Point mutations in a nanobody against an Actinomycetes DUF3107 domain-containing protein

The target is a DUF3107 domain-containing protein from Actinomycetes: MEIRIGIQHSPREIVIESEEKADALLERLSGAIADGTPVSLVDDKGRTVLIPGEKVAYAEVSTEEPRRVGFLG

The starting nanobody, numbered sequentially along its chain, is: EVQLVESGGGLVQPGGSLTLSCAASGFTSPILFMAWYRQAPGKKRELVAGVIGGIIIVYMDSVKGRFTISRDNAKNSVYLQMNSLRAEDTAVYYCAAGYTIREDDLYWGQGTLVTVSS

In silico complex, binder last:
Amino acid sequence: MEIRIGIQHSPREIVIESEEKADALLERLSGAIADGTPVSLVDDKGRTVLIPGEKVAYAEVSTEEPRRVGFLG
Amino acid sequence: EVQLVESGGGLVQPGGSLTLSCAASGFTSPILFMAWYRQAPGKKRELVAGVIGGIIIVYMDSVKGRFTISRDNAKNSVYLQMNSLRAEDTAVYYCAAGYTIREDDLYWGQGTLVTVSS
């Protein structure tokens, strides 16, 4: 799952590849933004990125759905 | 009573475009989540795109770059601009909205059929 976060007053996006379930991540992220509190995101290499929720301008999340396995003939 | 009314579905050629619209009414508090789901024959219903709290946008990876979701808070409406349509995008598209992002807690429209075929 790819997460792109725009920070207020910054031209750079923070881009994180996460293995967290989308529902759980979106609940945590939306709560942190609403409360203005920090949220910890863990990337696919186990690294933690701390995002201050009060400074988020926007976020875009992409979730990959498994493609249908084509064994049916 | 809560109502979600979808429109804009239809038959389109591969590479074509459609815009889906959904108007919500009957909600008594600000809507947290508005989204489009789709269900193709023989598949589970899946999230296509959603808007949470006005600033968090979610896309299914296979539609990113081709579809754009937008929301008009004043009208409680959500739109899906679908470009570069492919046969695999053929499905019934459902508008969903609610006070949470939990699928079981959402209100649903009737669905609008999108068929991508030569």

All structures and binding outcomes described here are computed predictions, and none comes from a laboratory measurement.

The first design carries I52T in the nanobody's CDR2, and the predicted effect is negative. Ile52 rests against Leu26 in a helix of the target, whereas the threonine variant cannot be placed on the target with confidence. A smaller, polar side chain probably covers this leucine less well. The starting sequence remains the current lead.

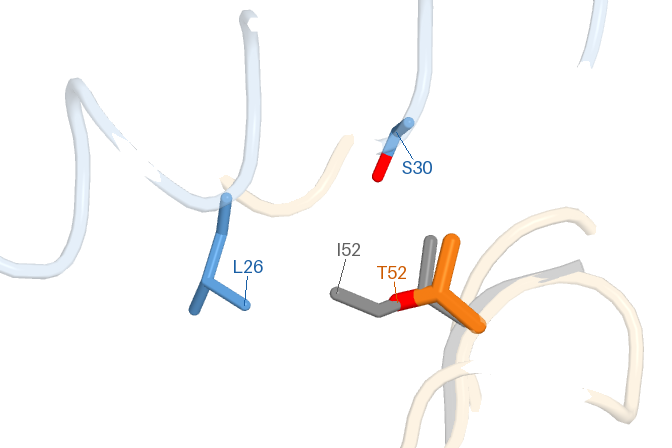
I52T is shown near target Leu26 and Ser30, with the old side chain in gray, the new one in orange and target residues in blue. Only one of the repeated predictions is pictured each time, with dashes for its possible hydrogen bonds; only those that persist from model to model count as bonds in the text.

Y59D, also in CDR2, is expected to reduce affinity. Tyr59 lies against target Glu60 and forms backbone hydrogen bonds with Val61 and Thr63 of the same strand. Aspartate yields no reliable complex, plausibly because it removes packing surface and puts a negative charge beside the glutamate.

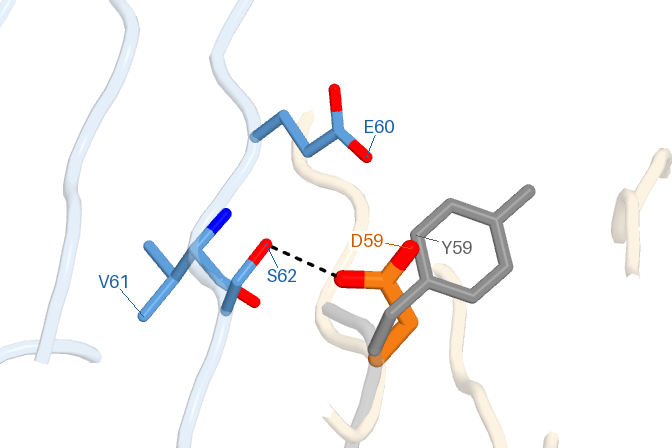
Y59D is shown with target Glu60, Val61 and Ser62.

The design with R102N in CDR3 is far inferior by the score. Arg102 only grazes target Glu27, yet asparagine leaves the binding mode uncertain. Losing a positive charge near the glutamate may matter, but so light a contact does not explain the size of the effect.

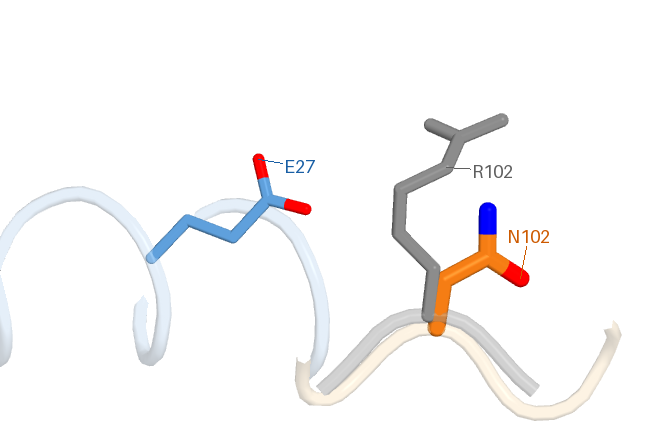
R102N is shown with target Glu27.

For V58T in CDR2, the predicted effect is strongly negative. Val58 touches both Leu26 in the target's helix and Val61 in its strand, and no dependable interface is modelled after the mutation. Threonine has nearly the shape of valine, which suggests that a hydroxyl group is poorly tolerated between these nonpolar residues.

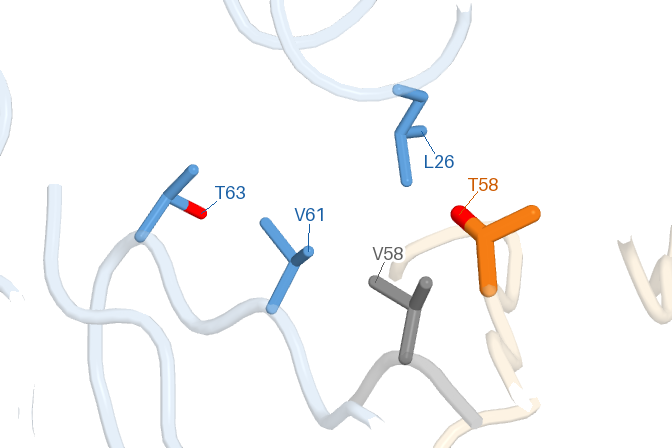
V58T is shown with target Leu26, Val61 and Thr63.

I55T is expected to reduce affinity greatly. Ile55 of CDR2 contacts target Ile33 and shares a backbone hydrogen bond with target Ala59, while the variant has no well-defined placement. Threonine can make the same backbone bond, so poorer hydrophobic packing is the likelier cause.

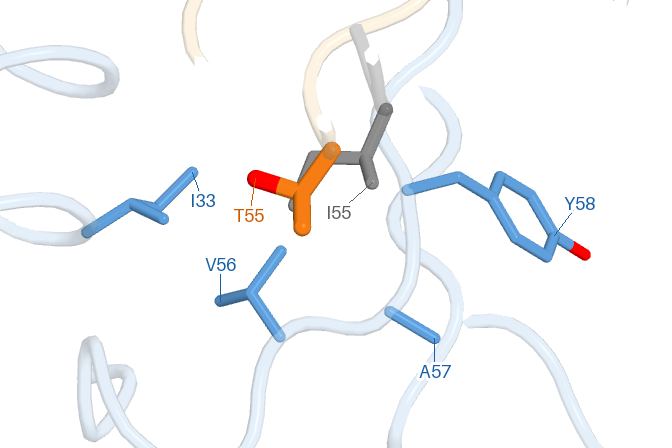
I55T is shown with target Ile33, Val56, Ala57 and Tyr58.

V58L gives a design inferior to the current lead by the score. The valine's contacts with target Leu26 and Val61 give way to an uncertain interface. Leucine is also nonpolar, so shape appears to count: the compact, beta-branched valine may better fit the space and the extended backbone.

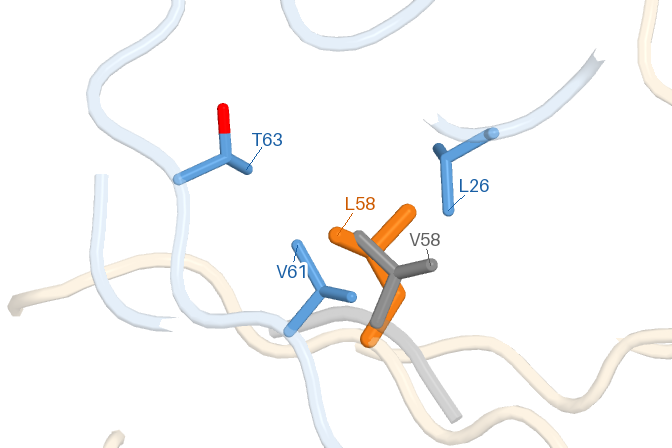
V58L is shown with target Leu26, Val61 and Thr63.

With V58A, the predicted effect is large and negative. No reliable complex emerges, and alanine is probably too short to span target Leu26 and Val61. Valine thus outranks a polar, a larger and a smaller replacement, and the current lead is unchanged.

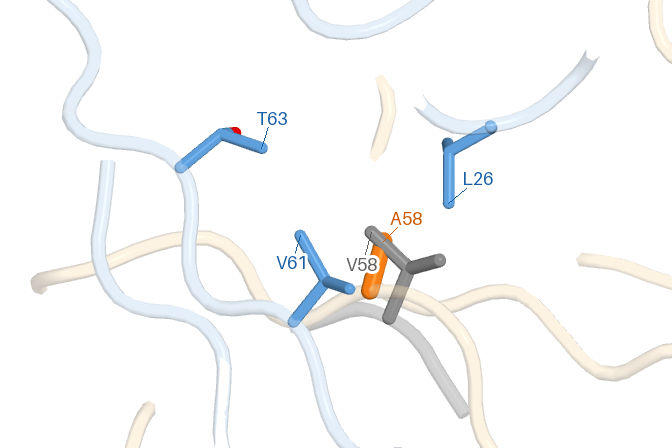
V58A is laid onto the earlier design's pose, with target Leu26, Val61 and Thr63.

G53L in CDR2 is expected to enhance affinity. Gly53 has no consistent contact with the target, whereas leucine reaches Ser30, Ile33 and Ala34 on its helix. This probably extends the hydrophobic patch formed by the neighboring CDR2 isoleucines. Nanobody Arg102 also gains a salt bridge with target Glu27. This design becomes the current lead.

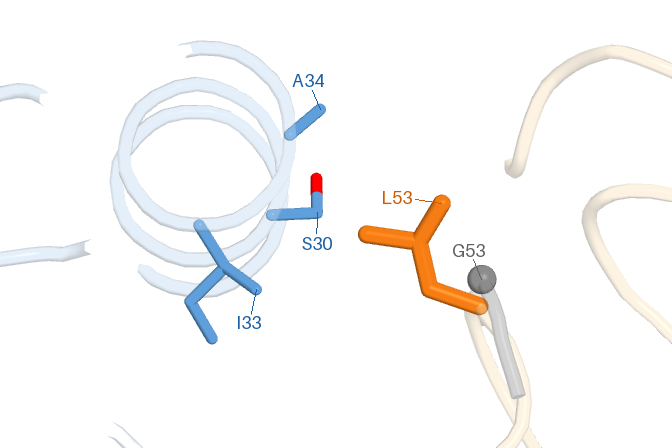
G53L is shown with target Ser30, Ile33 and Ala34.

Adding I56Y makes the design far inferior by the score. Ile56 of CDR2 nestles among target Leu29, Ser30, Ile33 and Ala59, where helix and strand meet. The tyrosine variant cannot be positioned reliably, likely because its ring is too bulky for this groove.

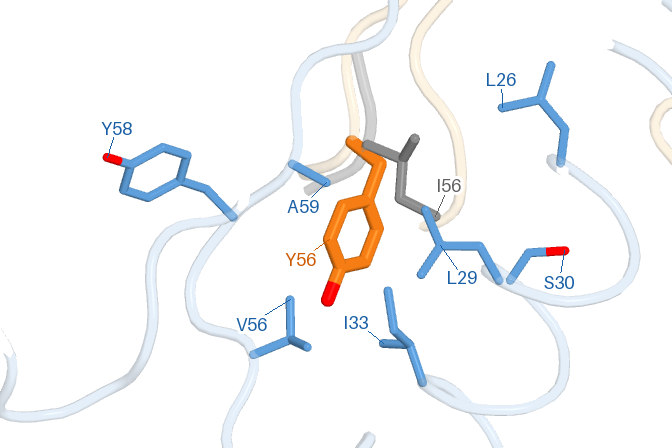
I56Y is laid onto the earlier design's pose, with target residues including Leu29, Ser30, Ile33 and Ala59.

The CDR3 mutation I101T has a strongly negative predicted effect. Ile101 leans on target Leu26 and Glu27, and with threonine the bound arrangement becomes uncertain. As at nanobody positions 52 and 58, the surface around Leu26 seems to prefer a nonpolar partner.

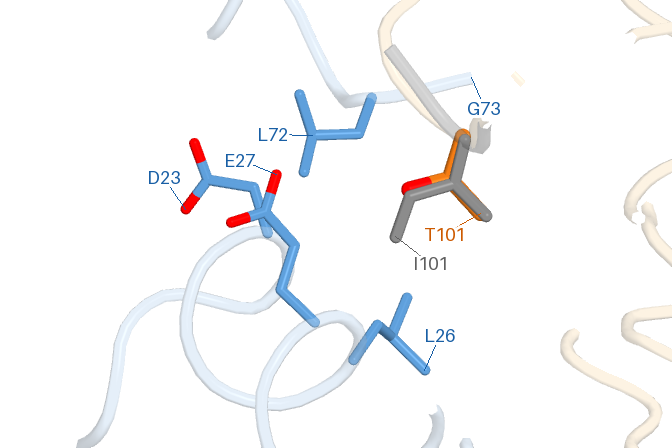
I101T is laid onto the earlier design's pose, with target residues including Asp23, Leu26 and Glu27.

R102S is expected to reduce affinity sharply. In the current lead, Arg102 forms a salt bridge with target Glu27, which serine cannot make, and the variant gives no trustworthy complex. Together with the asparagine result, this suggests that a long, positively charged side chain is useful here.

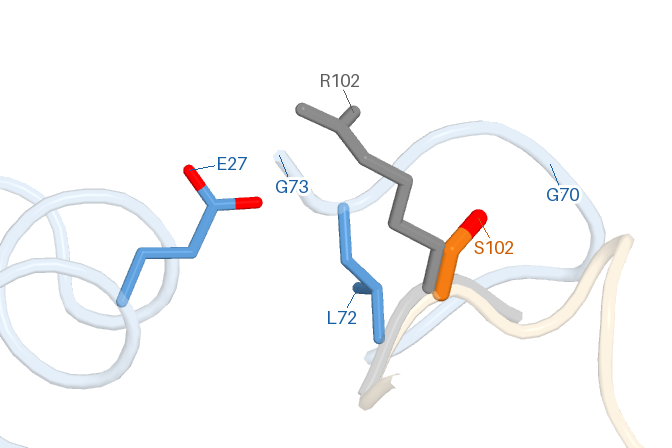
R102S is shown with target Glu27, Gly70, Leu72 and Gly73.

By the score, the I56V design is far inferior to the current lead. It removes just one carbon from the side chain that meets target Leu29, Ser30, Ile33 and Ala59, yet the binding mode is no longer well defined. With tyrosine also disfavored, the groove appears to need a close match in size.

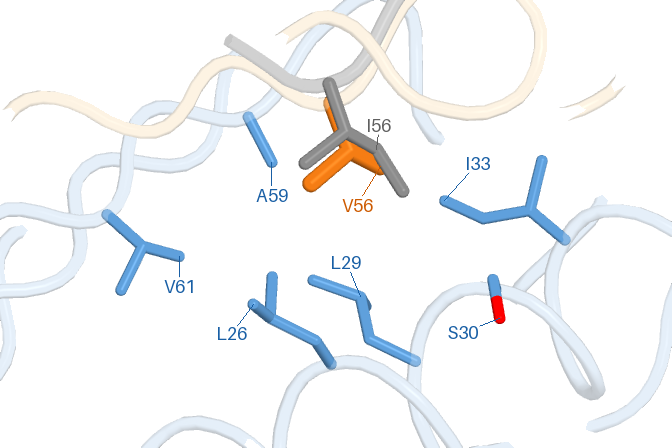
I56V is shown with target residues including Leu29, Ser30, Ile33 and Ala59.

For Y59I, the predicted effect is positive. Isoleucine keeps the tyrosine's contact with target Glu60 and the backbone bonds to Val61 and Thr63, and adds contact with target Ser62. Nanobody Ile57 now touches Glu60 too. A beta-branched residue may suit this strand pairing, and it avoids the charge of aspartate. The Arg102 salt bridge is lost, so that bond alone is unlikely to explain the arginine's value. The current lead now carries G53L and Y59I.

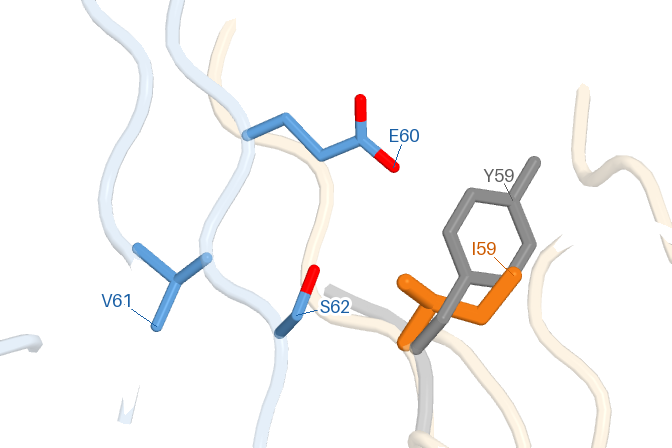
Y59I is shown with target Glu60, Val61 and Ser62.

I52T, made on this new background, is expected to reduce affinity. Thr52 gives up the contact with target Leu26 and only brushes Ser30. Elsewhere in the nanobody, Ile59 gains a hydrogen bond to target Thr63 and Ile101 reaches target Asp23, while Lys64 loses its packing against target Ser62. The gains apparently do not make up for uncovering Leu26, and Ile52 stays.

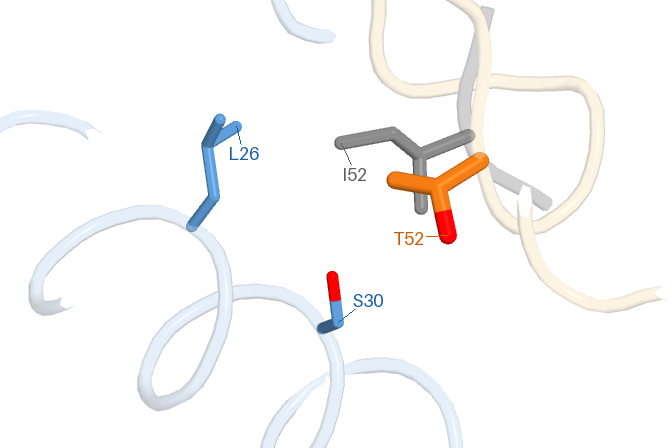
I52T is shown with target Leu26 and Ser30.

L32K in CDR1 produces a design superior by the score. Leu32 has no persistent target contact, and lysine makes only a glancing one with target Ser30. A positive charge near target Glu27 could help, but no salt bridge is seen and the contacts do not settle the cause. The mutation joins the current lead.

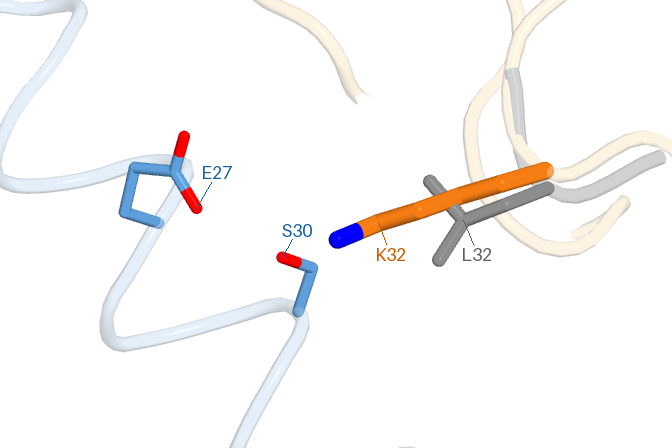
L32K is shown with target Glu27 and Ser30.

The predicted effect of K32A is strongly negative. Alanine loses the light contact with target Ser30, and a salt bridge between nanobody Lys64 and target Glu60 also disappears. Lysine outranks both uncharged residues at position 32, which fits an electrostatic role without proving one. Lys32 is retained.

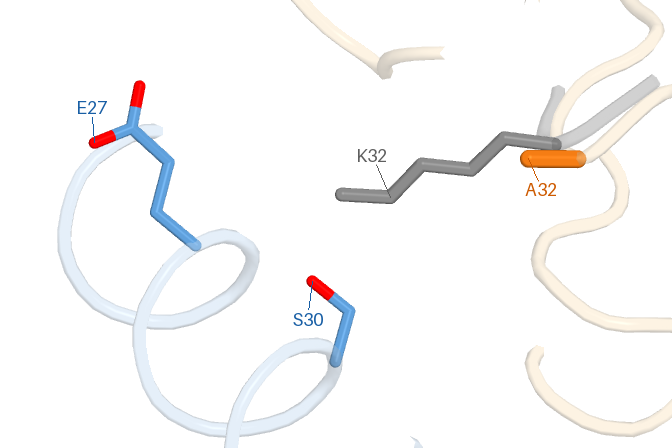
K32A is shown with target Glu27 and Ser30.

G54D in CDR2 is expected to enhance affinity. Neither glycine nor aspartate holds a contact with the target, but nanobody Ile55 gains one with target Tyr58, and Ile56 regains one with target Leu29. Meanwhile, nanobody Ile57 loses its packing against target Glu60, and Asp61 loses a hydrogen bond to the backbone of target Thr63. The benefit is presumably indirect, perhaps because replacing a flexible glycine steadies the loop. The mutation is kept.

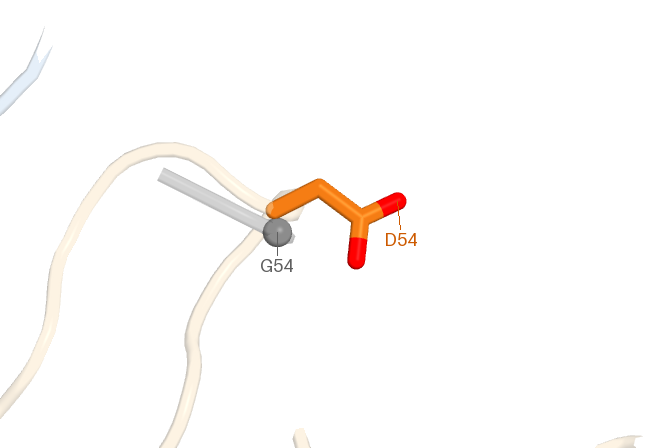
G54D is shown, with no target residue close enough to be drawn.

The best design overall combines L32K, G53L, G54D and Y59I. It is far superior to the start by the score, and its interface is predicted with confidence. Its sequence is: EVQLVESGGGLVQPGGSLTLSCAASGFTSPIKFMAWYRQAPGKKRELVAGVILDIIIVIMDSVKGRFTISRDNAKNSVYLQMNSLRAEDTAVYYCAAGYTIREDDLYWGQGTLVTVSS

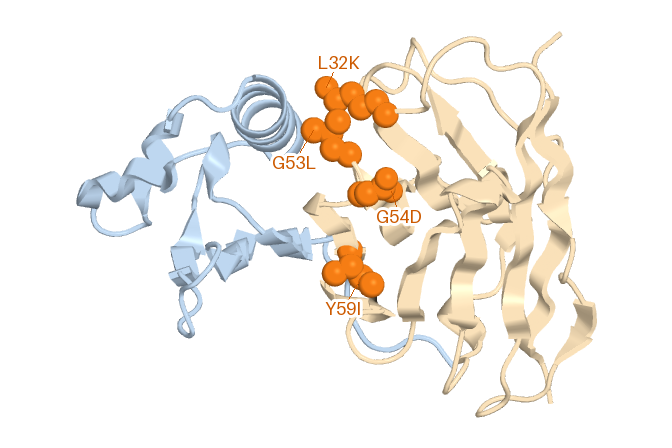
The final complex is shown with the target in pale blue, the nanobody in pale orange and the side chains that differ from the start as orange spheres.

Against this target, the predictions favor a binder that pairs with the strand and covers the adjacent helix with closely fitting aliphatic side chains. Nanobody Ile55, Ile57, Ile59 and Asp61 supply backbone hydrogen bonds along target Ala59, Val61 and Thr63. Nanobody Ile52, Val58 and Ile101 surround target Leu26, Leu53 and Ile55 cover the area around target Ile33, and Ile56 fills the groove between helix and strand.

Around this core, the predictions favor nanobody Lys32 and Arg102 near target Glu27, and aspartate over glycine at position 54. Framework Lys64 forms salt bridges with target Glu2 and Glu60, although no mutation tests it. The changes to avoid in the nanobody are threonine at positions 52, 55, 58 and 101, larger or smaller side chains at 56 and 58, aspartate at 59, and loss of the positive charge at 32 or 102.